# Tuning a minibinder against a fungal SCP domain

The surface this binder covers centers on an exposed β-strand, flanked by loops and helices that offer aromatic side chains and free backbone groups. It belongs to an SCP domain-containing protein from Fusarium oxysporum Fo47.

Target sequence: MGRHSVKLIDYIFARLFTRALSSDKQEALRLHNVARSNVKVKAIVWDSKLESAATAYAKKLAKAGKMQHSAGKDRPNQGENLAYAWASNGFKNPITAGAQGWLNEKKYYKGETIPKGNFSKYGHYTQCVWKSSTKIGIGAAKDSKGAWYTVARYSGPGNVVGQKPY

Starting 75-residue minibinder: MRRRRFHGILITLDADGEERVWVLTVERYRDPETGAIVREDFRGRLIPPPPDPGDRRAWRRWLRRLRRRLRRLAR

Backbone model:
């Protein structure tokens, strides 16, 4: 088995795959997968259809100027995390900012079965690391005032009542 | 790399529609030769929401005041 010829092919595939995602999206994916690895959950894989749906919804939120989850019927069998972010100096990496905010909720998760305890404080984190969520797509849109709306979609859905993320 | 720190606002929304507000610390790194932003690191600190989250007018006023304060601190 020629490891050297596999390395060239791996380089080409890695370049094609990583060039399809912006550095912002790559970092947000990496943050998810570090957190998942820390709790021994399989890495989540990027999905371009989820990404497209997330971006479309982020544009809708930015136009409306509202934070609101999409209706469940518009995302069957999907979980959703939302973030709004603003800074006077703007962001180059608004998707990473959102992902970090969701993952910062880890400190509030004490191993509860969903939705016990402080679900409102930890529920974004548990979605990020949910073992049966195998695919993710994230998109963002900027409103006219310079704020970013970021949407993540997960397939299958996390935060199932009566279960734990890991 | 040249490093600059500034602050922003992050709002997250859980499945029950509850908004959570964070002061976001941003550390931005630039290539000293090109000036290009090469990295942004983020750290959030949860802050209490305004007293009545159901009062959307009070919520919007509170958010505007916070944005103004953070904008002044960034100058």
């Amino acid at each position: 088995m020629g490891r050297h010829s596999v390395k060239l092919i791996d380089y080409i595939f890695a370049r094609l795959f990583t060039r399809a995602l912006s550095s912002d999206k790559q970092e947000a994916l990496r943050l998810h997968n570090v957190a998942r690895s820390n709790v021994k959950v399989k890495a989540i894989v990027w999905d371009s259809k989820l990404e497209s749906a997330a971006t479309a919804y982020a544009k809708k939120l930015a136009k409306a100027g509202k934070m609101q989850h999409s209706a469940g019927k518009d995302r069957p069998n999907q979980g959703e995390n939302l973030a709004y972010a603003w800074a006077s100096n703007g962001f180059k990496n608004p998707i990473t900012a959102g992902a970090q905010g969701w993952l910062n909720e880890k400190k509030y998760y004490k191993g509860e079965t969903i939705p016990k305890g402080n679900f409102s404080k930890y529920g974004h984190y548990t979605q990020c690391v949910w073992k049966s969520s195998t695919k993710i797509g994230i998109g963002a849109a900027k409103d006219s005032k310079g704020a970013w709306y970021t949407v993540a979609r997960y397939s299958g859905p996390g935060n199932v009542v009566g279960q734990k993320p890991y | 790399m040249r490093r600059r720190r500034f602050h922003g606002i992050l709002i997250t929304l859980d499945a029950d529609g509850e908004e959570r507000v964070w002061v976001l610390t941003v550390e931005r790194y630039r290539d000293p030769e090109t000036g290009a932003i090469v990295r942004e690191d983020f750290r959030g600190r949860l802050i209490p929401p305004p007293p009545d989250p159901g009062d959307r007018r009070a919520w919007r006023r509170w958010l505007r005041r916070l944005r103004r304060r953070l904008r002044r601190l960034a100058r």

The binder's first strand pairs with the target's, with backbone hydrogen bonds joining binder I9 to target W86 and binder I11 to target Y84. The binder's helix lies over those two aromatic rings, while binder L24, V26, E40 and F42 gather around target F91.

All structures and binding outcomes here are computational predictions, and none has been measured. Each variant is compared with the parent sequence, the best design up to that point. Residues belong to the binder unless identified as the target's.

## 1. V26→L

V26→L is predicted to destabilize the complex severely. Valine on the second strand rests against target F91, and with leucine the binder can no longer be placed reliably. The site may lack room for a longer side chain, or may depend on valine's preference for strands. V26 stays.

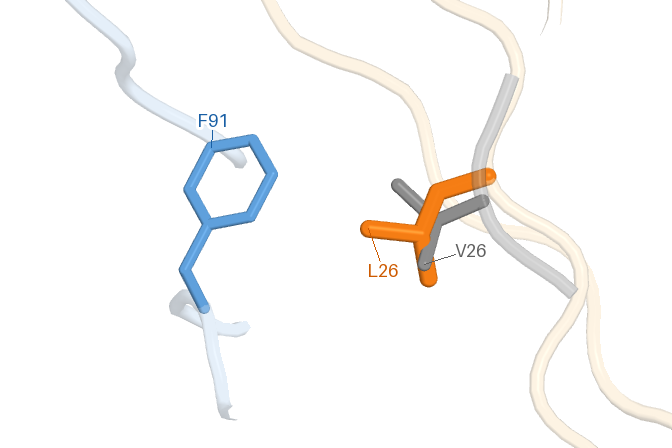
V26→L beside target F91, with the old side chain in gray, the new one in orange and the target in blue. Dashes in these pictures mark polar contacts in a single prediction; the description keeps to bonds found in a majority of the models.

## 2. R67→L

With R67→L, computed binding goes down, and the variant is dropped. Arginine reaches from the helix to hydrogen-bond with target Y84 and lie against target W86. Leucine, shorter and nonpolar, does neither, and I9 and L70 also lose their packing against target W86.

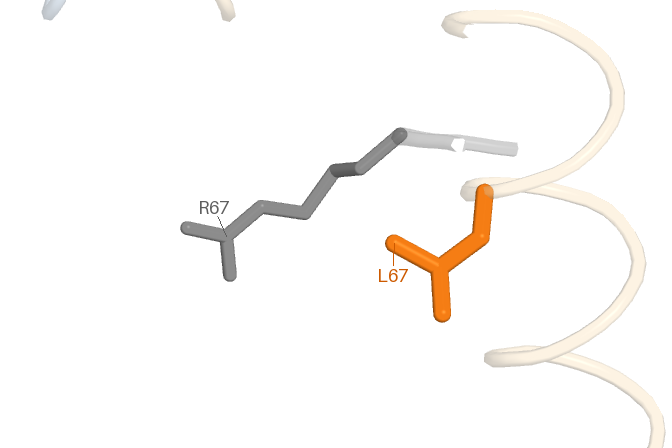
R67→L, with the old binder overlaid on the new pose and no target residue near enough to draw.

## 3. E40→A and R43→T

Together, E40→A and R43→T are predicted to be highly damaging, leaving no dependable bound arrangement. On the third strand, E40 touches target F91 and hydrogen-bonds to the backbone of target K92 and N93, whereas loop residue R43 has no lasting contact. Losing the glutamate is the likelier cause, though the pair cannot prove it. Neither is kept.

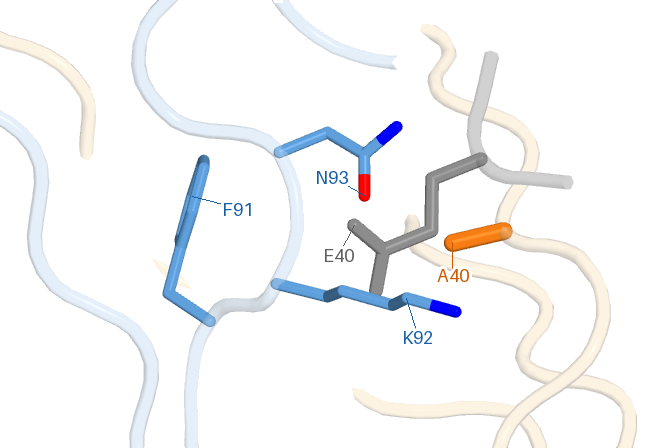
E40→A beside target F91, K92 and N93.

## 4. L10→N and R28→I

Predicted binding is greatly reduced by L10→N with R28→I, so the parent sequence stands. First-strand L10 grazes a patch rich in alanine and glycine, and second-strand R28 hydrogen-bonds to the backbone of target N89 and G90. The variant's position is uncertain. Burying a polar asparagine could be costly, as could removing arginine's hydrogen bond donors.

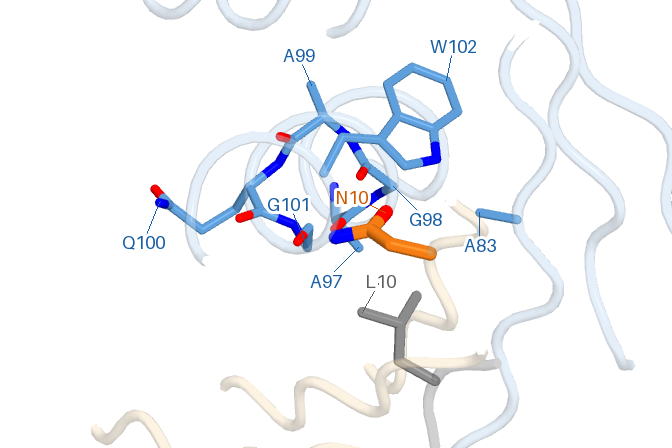
L10→N overlaid on the parent's pose, near target residues including A83, A97, G98 and G101.

## 5. G8→L, D14→E and E40→Q

Combining G8→L, D14→E and E40→Q is predicted to be very harmful, and no convincing complex emerges. G8 sits close to target W86 and A87, where leucine might crowd the paired strands. D14 contacts target H69 and S120, and E40→Q removes the charge from a hydrogen-bonding side chain. Any could be responsible, and all are discarded.

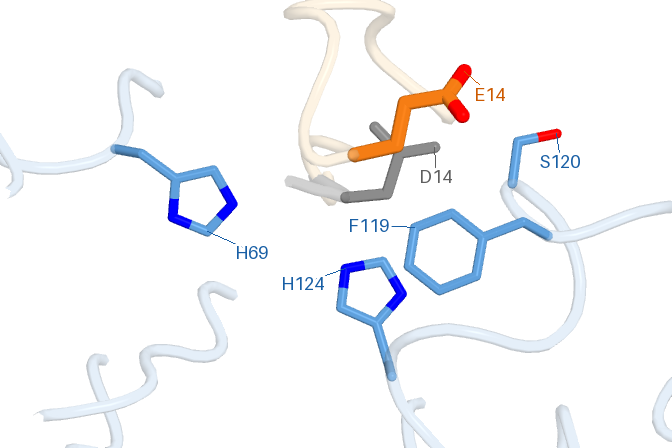
D14→E among target H69, F119, S120 and H124.

## 6. I11→V, W22→I and I37→F

Predicted binding is essentially unchanged by I11→V, W22→I and I37→F. Valine preserves the backbone pairing and packing with target Y84. Second-strand position 22 gives up target N104, while loop residue F37 reaches target N93 as well as K92. Gains and losses elsewhere may also cancel, and the parent sequence is retained.

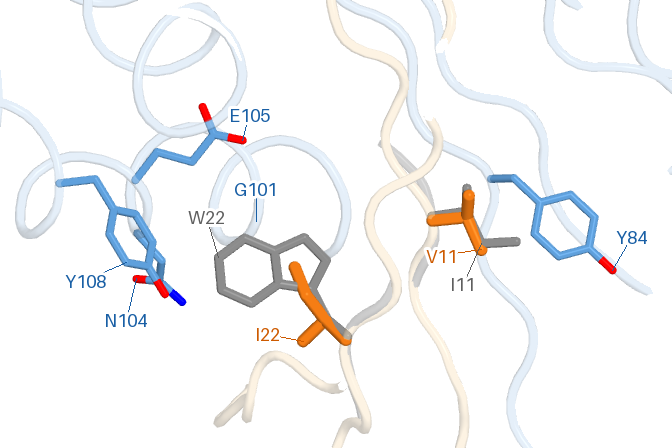
I11→V and W22→I with target Y84, G101, N104, E105 and Y108.

## 7. F42→N and R71→F

The pair F42→N and R71→F is predicted to destabilize the complex. Loop residue F42 nestles among target F91, N93, T96, A97 and Q100, but asparagine only touches target A97 and hydrogen-bonds to target Q100. On the helix, F71 loses arginine's contacts with target W86 and S88. Both losses plausibly matter, and neither substitution is kept.

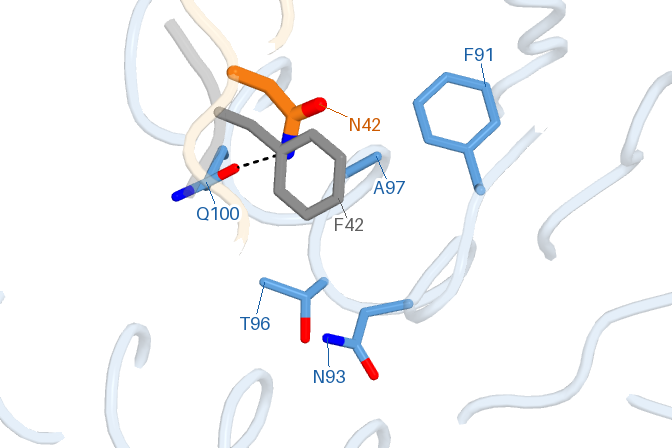
F42→N with target F91, N93, T96, A97 and Q100.

## 8. G8→F, L10→F and I11→E

With G8→F, L10→F and I11→E, computed binding goes down sharply, and the set is dropped. All lie on the pairing strand, where I11 leans on target Y84. No trustworthy pose remains to inspect, but two bulky rings and a new charge may be more than this close seam can accommodate.

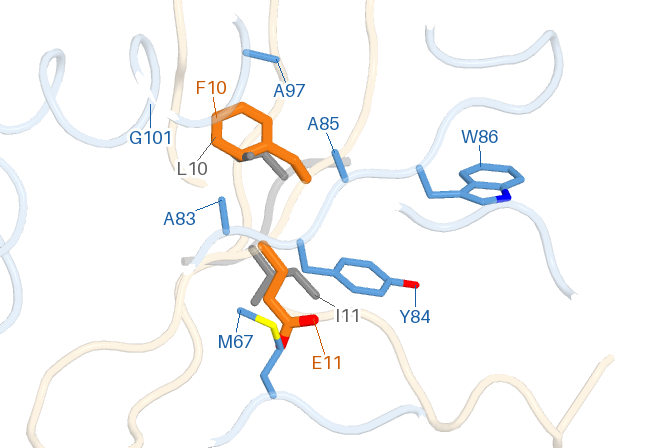
I11→E and L10→F near target residues including A83, Y84, A85 and W86.

## 9. R67→K

R67→K is predicted to stabilize the complex and enters the parent sequence. Lysine retains the hydrogen bond to target Y84 and the contact with target W86, while L10 settles against target G101. Given the leucine result, a long, positively charged donor seems to suit this position, although the contacts do little to explain lysine's advantage over arginine.

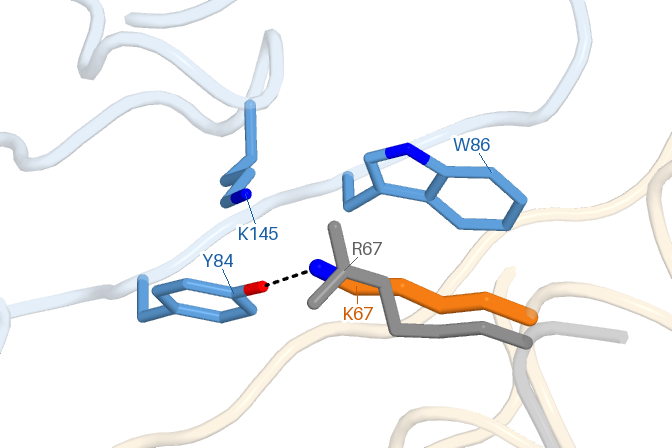
R67→K with target Y84, W86 and K145.

## 10. D16→R

D16→R is predicted to be strongly damaging. This loop aspartate has no stable partner on the target, and arginine merely brushes target S120. Elsewhere, K67 lets go of target Y84 and W86, and L10 of target G101, despite added packing by T12 and V26. The charge reversal may act indirectly by shifting the binder. D16 stays.

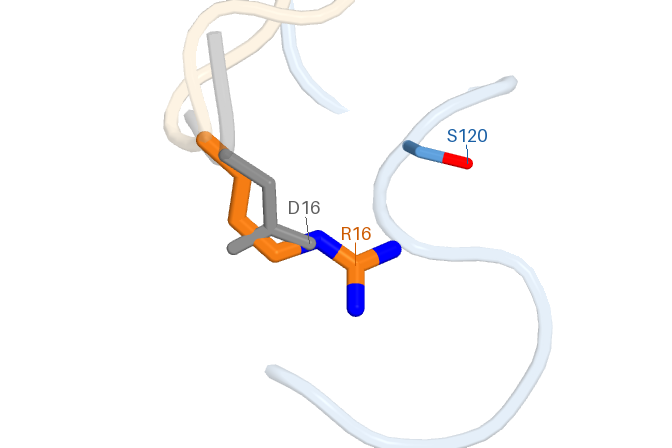
D16→R near target S120.

## 11. H7→K and W22→Y

Predicted binding is reduced by H7→K with W22→Y, and the variant is set aside. In the current parent, H7 extends the strand pairing to target S88, a link that lysine loses. Y22 trades tryptophan's packing against target N104 and E105 for a hydrogen bond to the latter. K67 and L70 also slip off target W86.

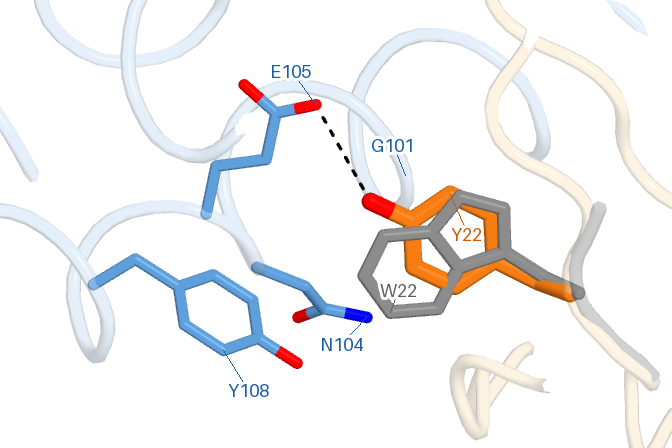
W22→Y with target G101, N104, E105 and Y108.

## 12. E19→P, W22→Y and P53→Y

With E19→P, W22→Y and P53→Y, computed binding goes up sharply, and all three are carried forward. Loop position 53, previously uninvolved, now lies against target K66 and hydrogen-bonds to the backbone of target M67. Nearby R56 engages target G65 and K66. Since neither P19 nor Y22 holds a steady contact, this new patch is a plausible explanation, but no substitution is isolated.

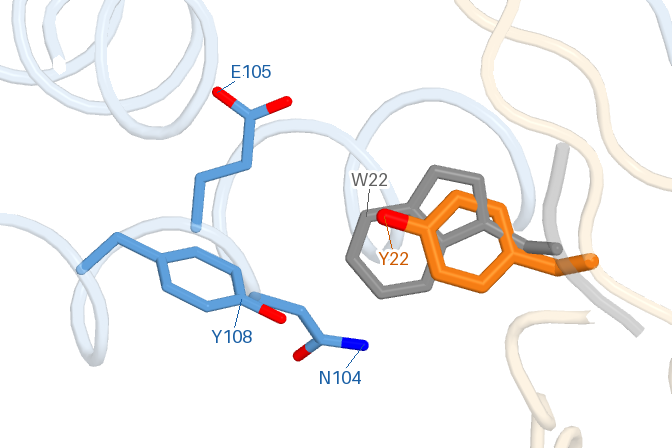
W22→Y with target N104, E105 and Y108.

## 13. F6→T, I9→K and K67→R

The combination of F6→T, I9→K and K67→R is predicted to destabilize the complex greatly and is not kept. Threonine loses phenylalanine's contact with target A87. K9 still pairs with the backbone of target W86, but its packing moves to target Y84, and the restored R67 engages neither ring. Repulsion between K9 and R67 is one possible reason.

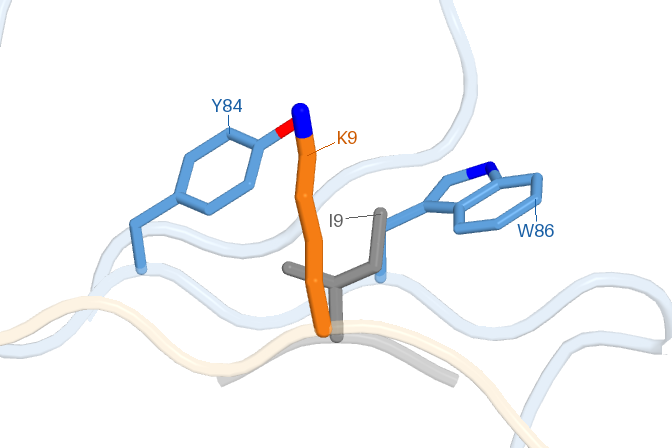
I9→K beside target Y84 and W86.

## 14. L10→F, A15→L and E40→M

Taken together, L10→F, A15→L and E40→M are predicted to be harmful. F10 presses more closely against target A83, A97, G98 and G101, and loop position 15 still touches target F119. Methionine, however, cannot reproduce glutamate's hydrogen bonds to target K92 and N93, and R28 and I37 lose contacts on that same loop. These losses may outweigh the added packing, and the parent sequence stands.

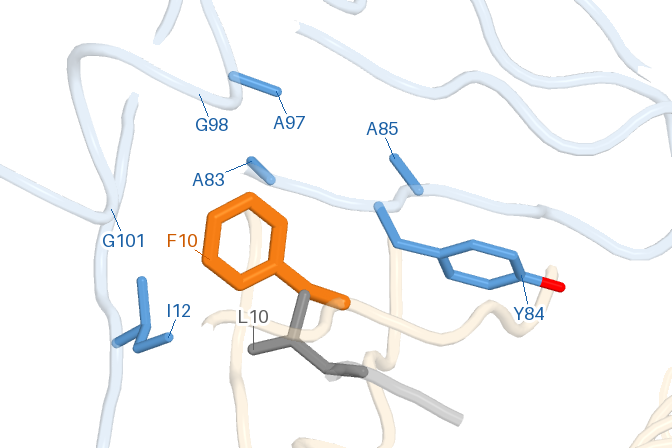
L10→F among target residues including A83, A85, A97, G98 and G101.

## 15. D14→A

D14→A is predicted to be tolerated, with no clear gain, so it is not adopted. Alanine touches target S120 as aspartate does, suggesting that the carboxylate is dispensable. R56 loses its hydrogen bond to target G65 at no evident cost.

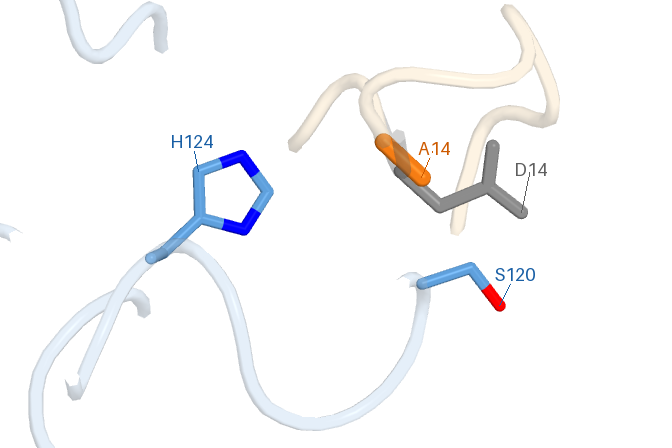
D14→A beside target S120 and H124.

## 16. E18→R and R43→P

Predicted binding is improved by E18→R with R43→P, and both are kept. Neither second-strand position 18 nor loop position 43 steadily touches the target before or after, and Y53 and R56 actually lose hydrogen bonds to its backbone. The contacts therefore do not explain the gain, though a stiffer loop or altered charge balance might.

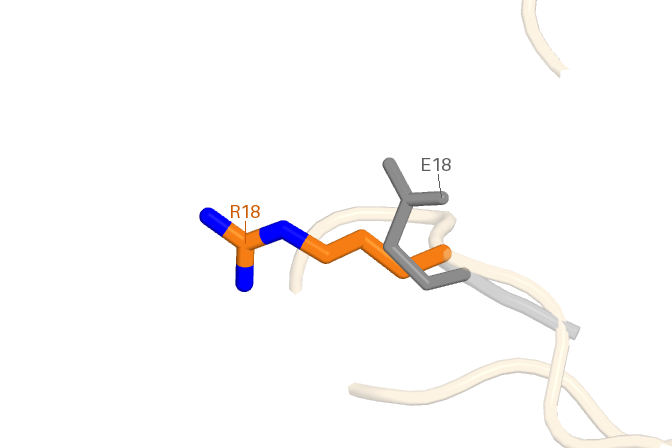
E18→R, with no target residue near enough to draw.

## What this target wants

The best design is variant 16, which carries E18→R, E19→P, W22→Y, R43→P, P53→Y and R67→K. Its predicted binding is greatly improved over the start, and its interface is modelled with confidence.

Final sequence: MRRRRFHGILITLDADGRPRVYVLTVERYRDPETGAIVREDFPGRLIPPPPDYGDRRAWRRWLRRLKRRLRRLAR

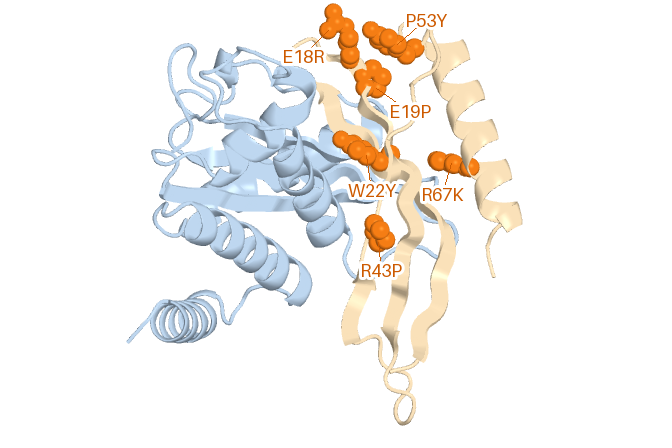
The final complex, with the target in pale blue, the binder in pale orange and side chains that differ from the start as orange spheres.

The predictions favor a binder strand that pairs through H7, I9 and I11 with target S88, W86 and Y84, with branched hydrophobic side chains at 9 and 11. Over the target's Y84 and W86 rings, they favor a long hydrogen bond donor at 67, with lysine the best of those tried, supported by L63, L70 and R71.

Around target F91, the preferred arrangement is a compact valine at 26 and an aromatic ring at 42, with R28 and E40 bonding to the target loop's backbone. Tyrosine at 53 may extend the interface, though its predicted benefit appears only in combination. Positions 14 and 22 look more forgiving.

The predictions argue against leucine at 26 or 67 and arginine at 16. Less directly, combined substitutions warn against bulk at 8, charge at 9 or 11, and replacing E40, since every variant with one of these has lower computed binding.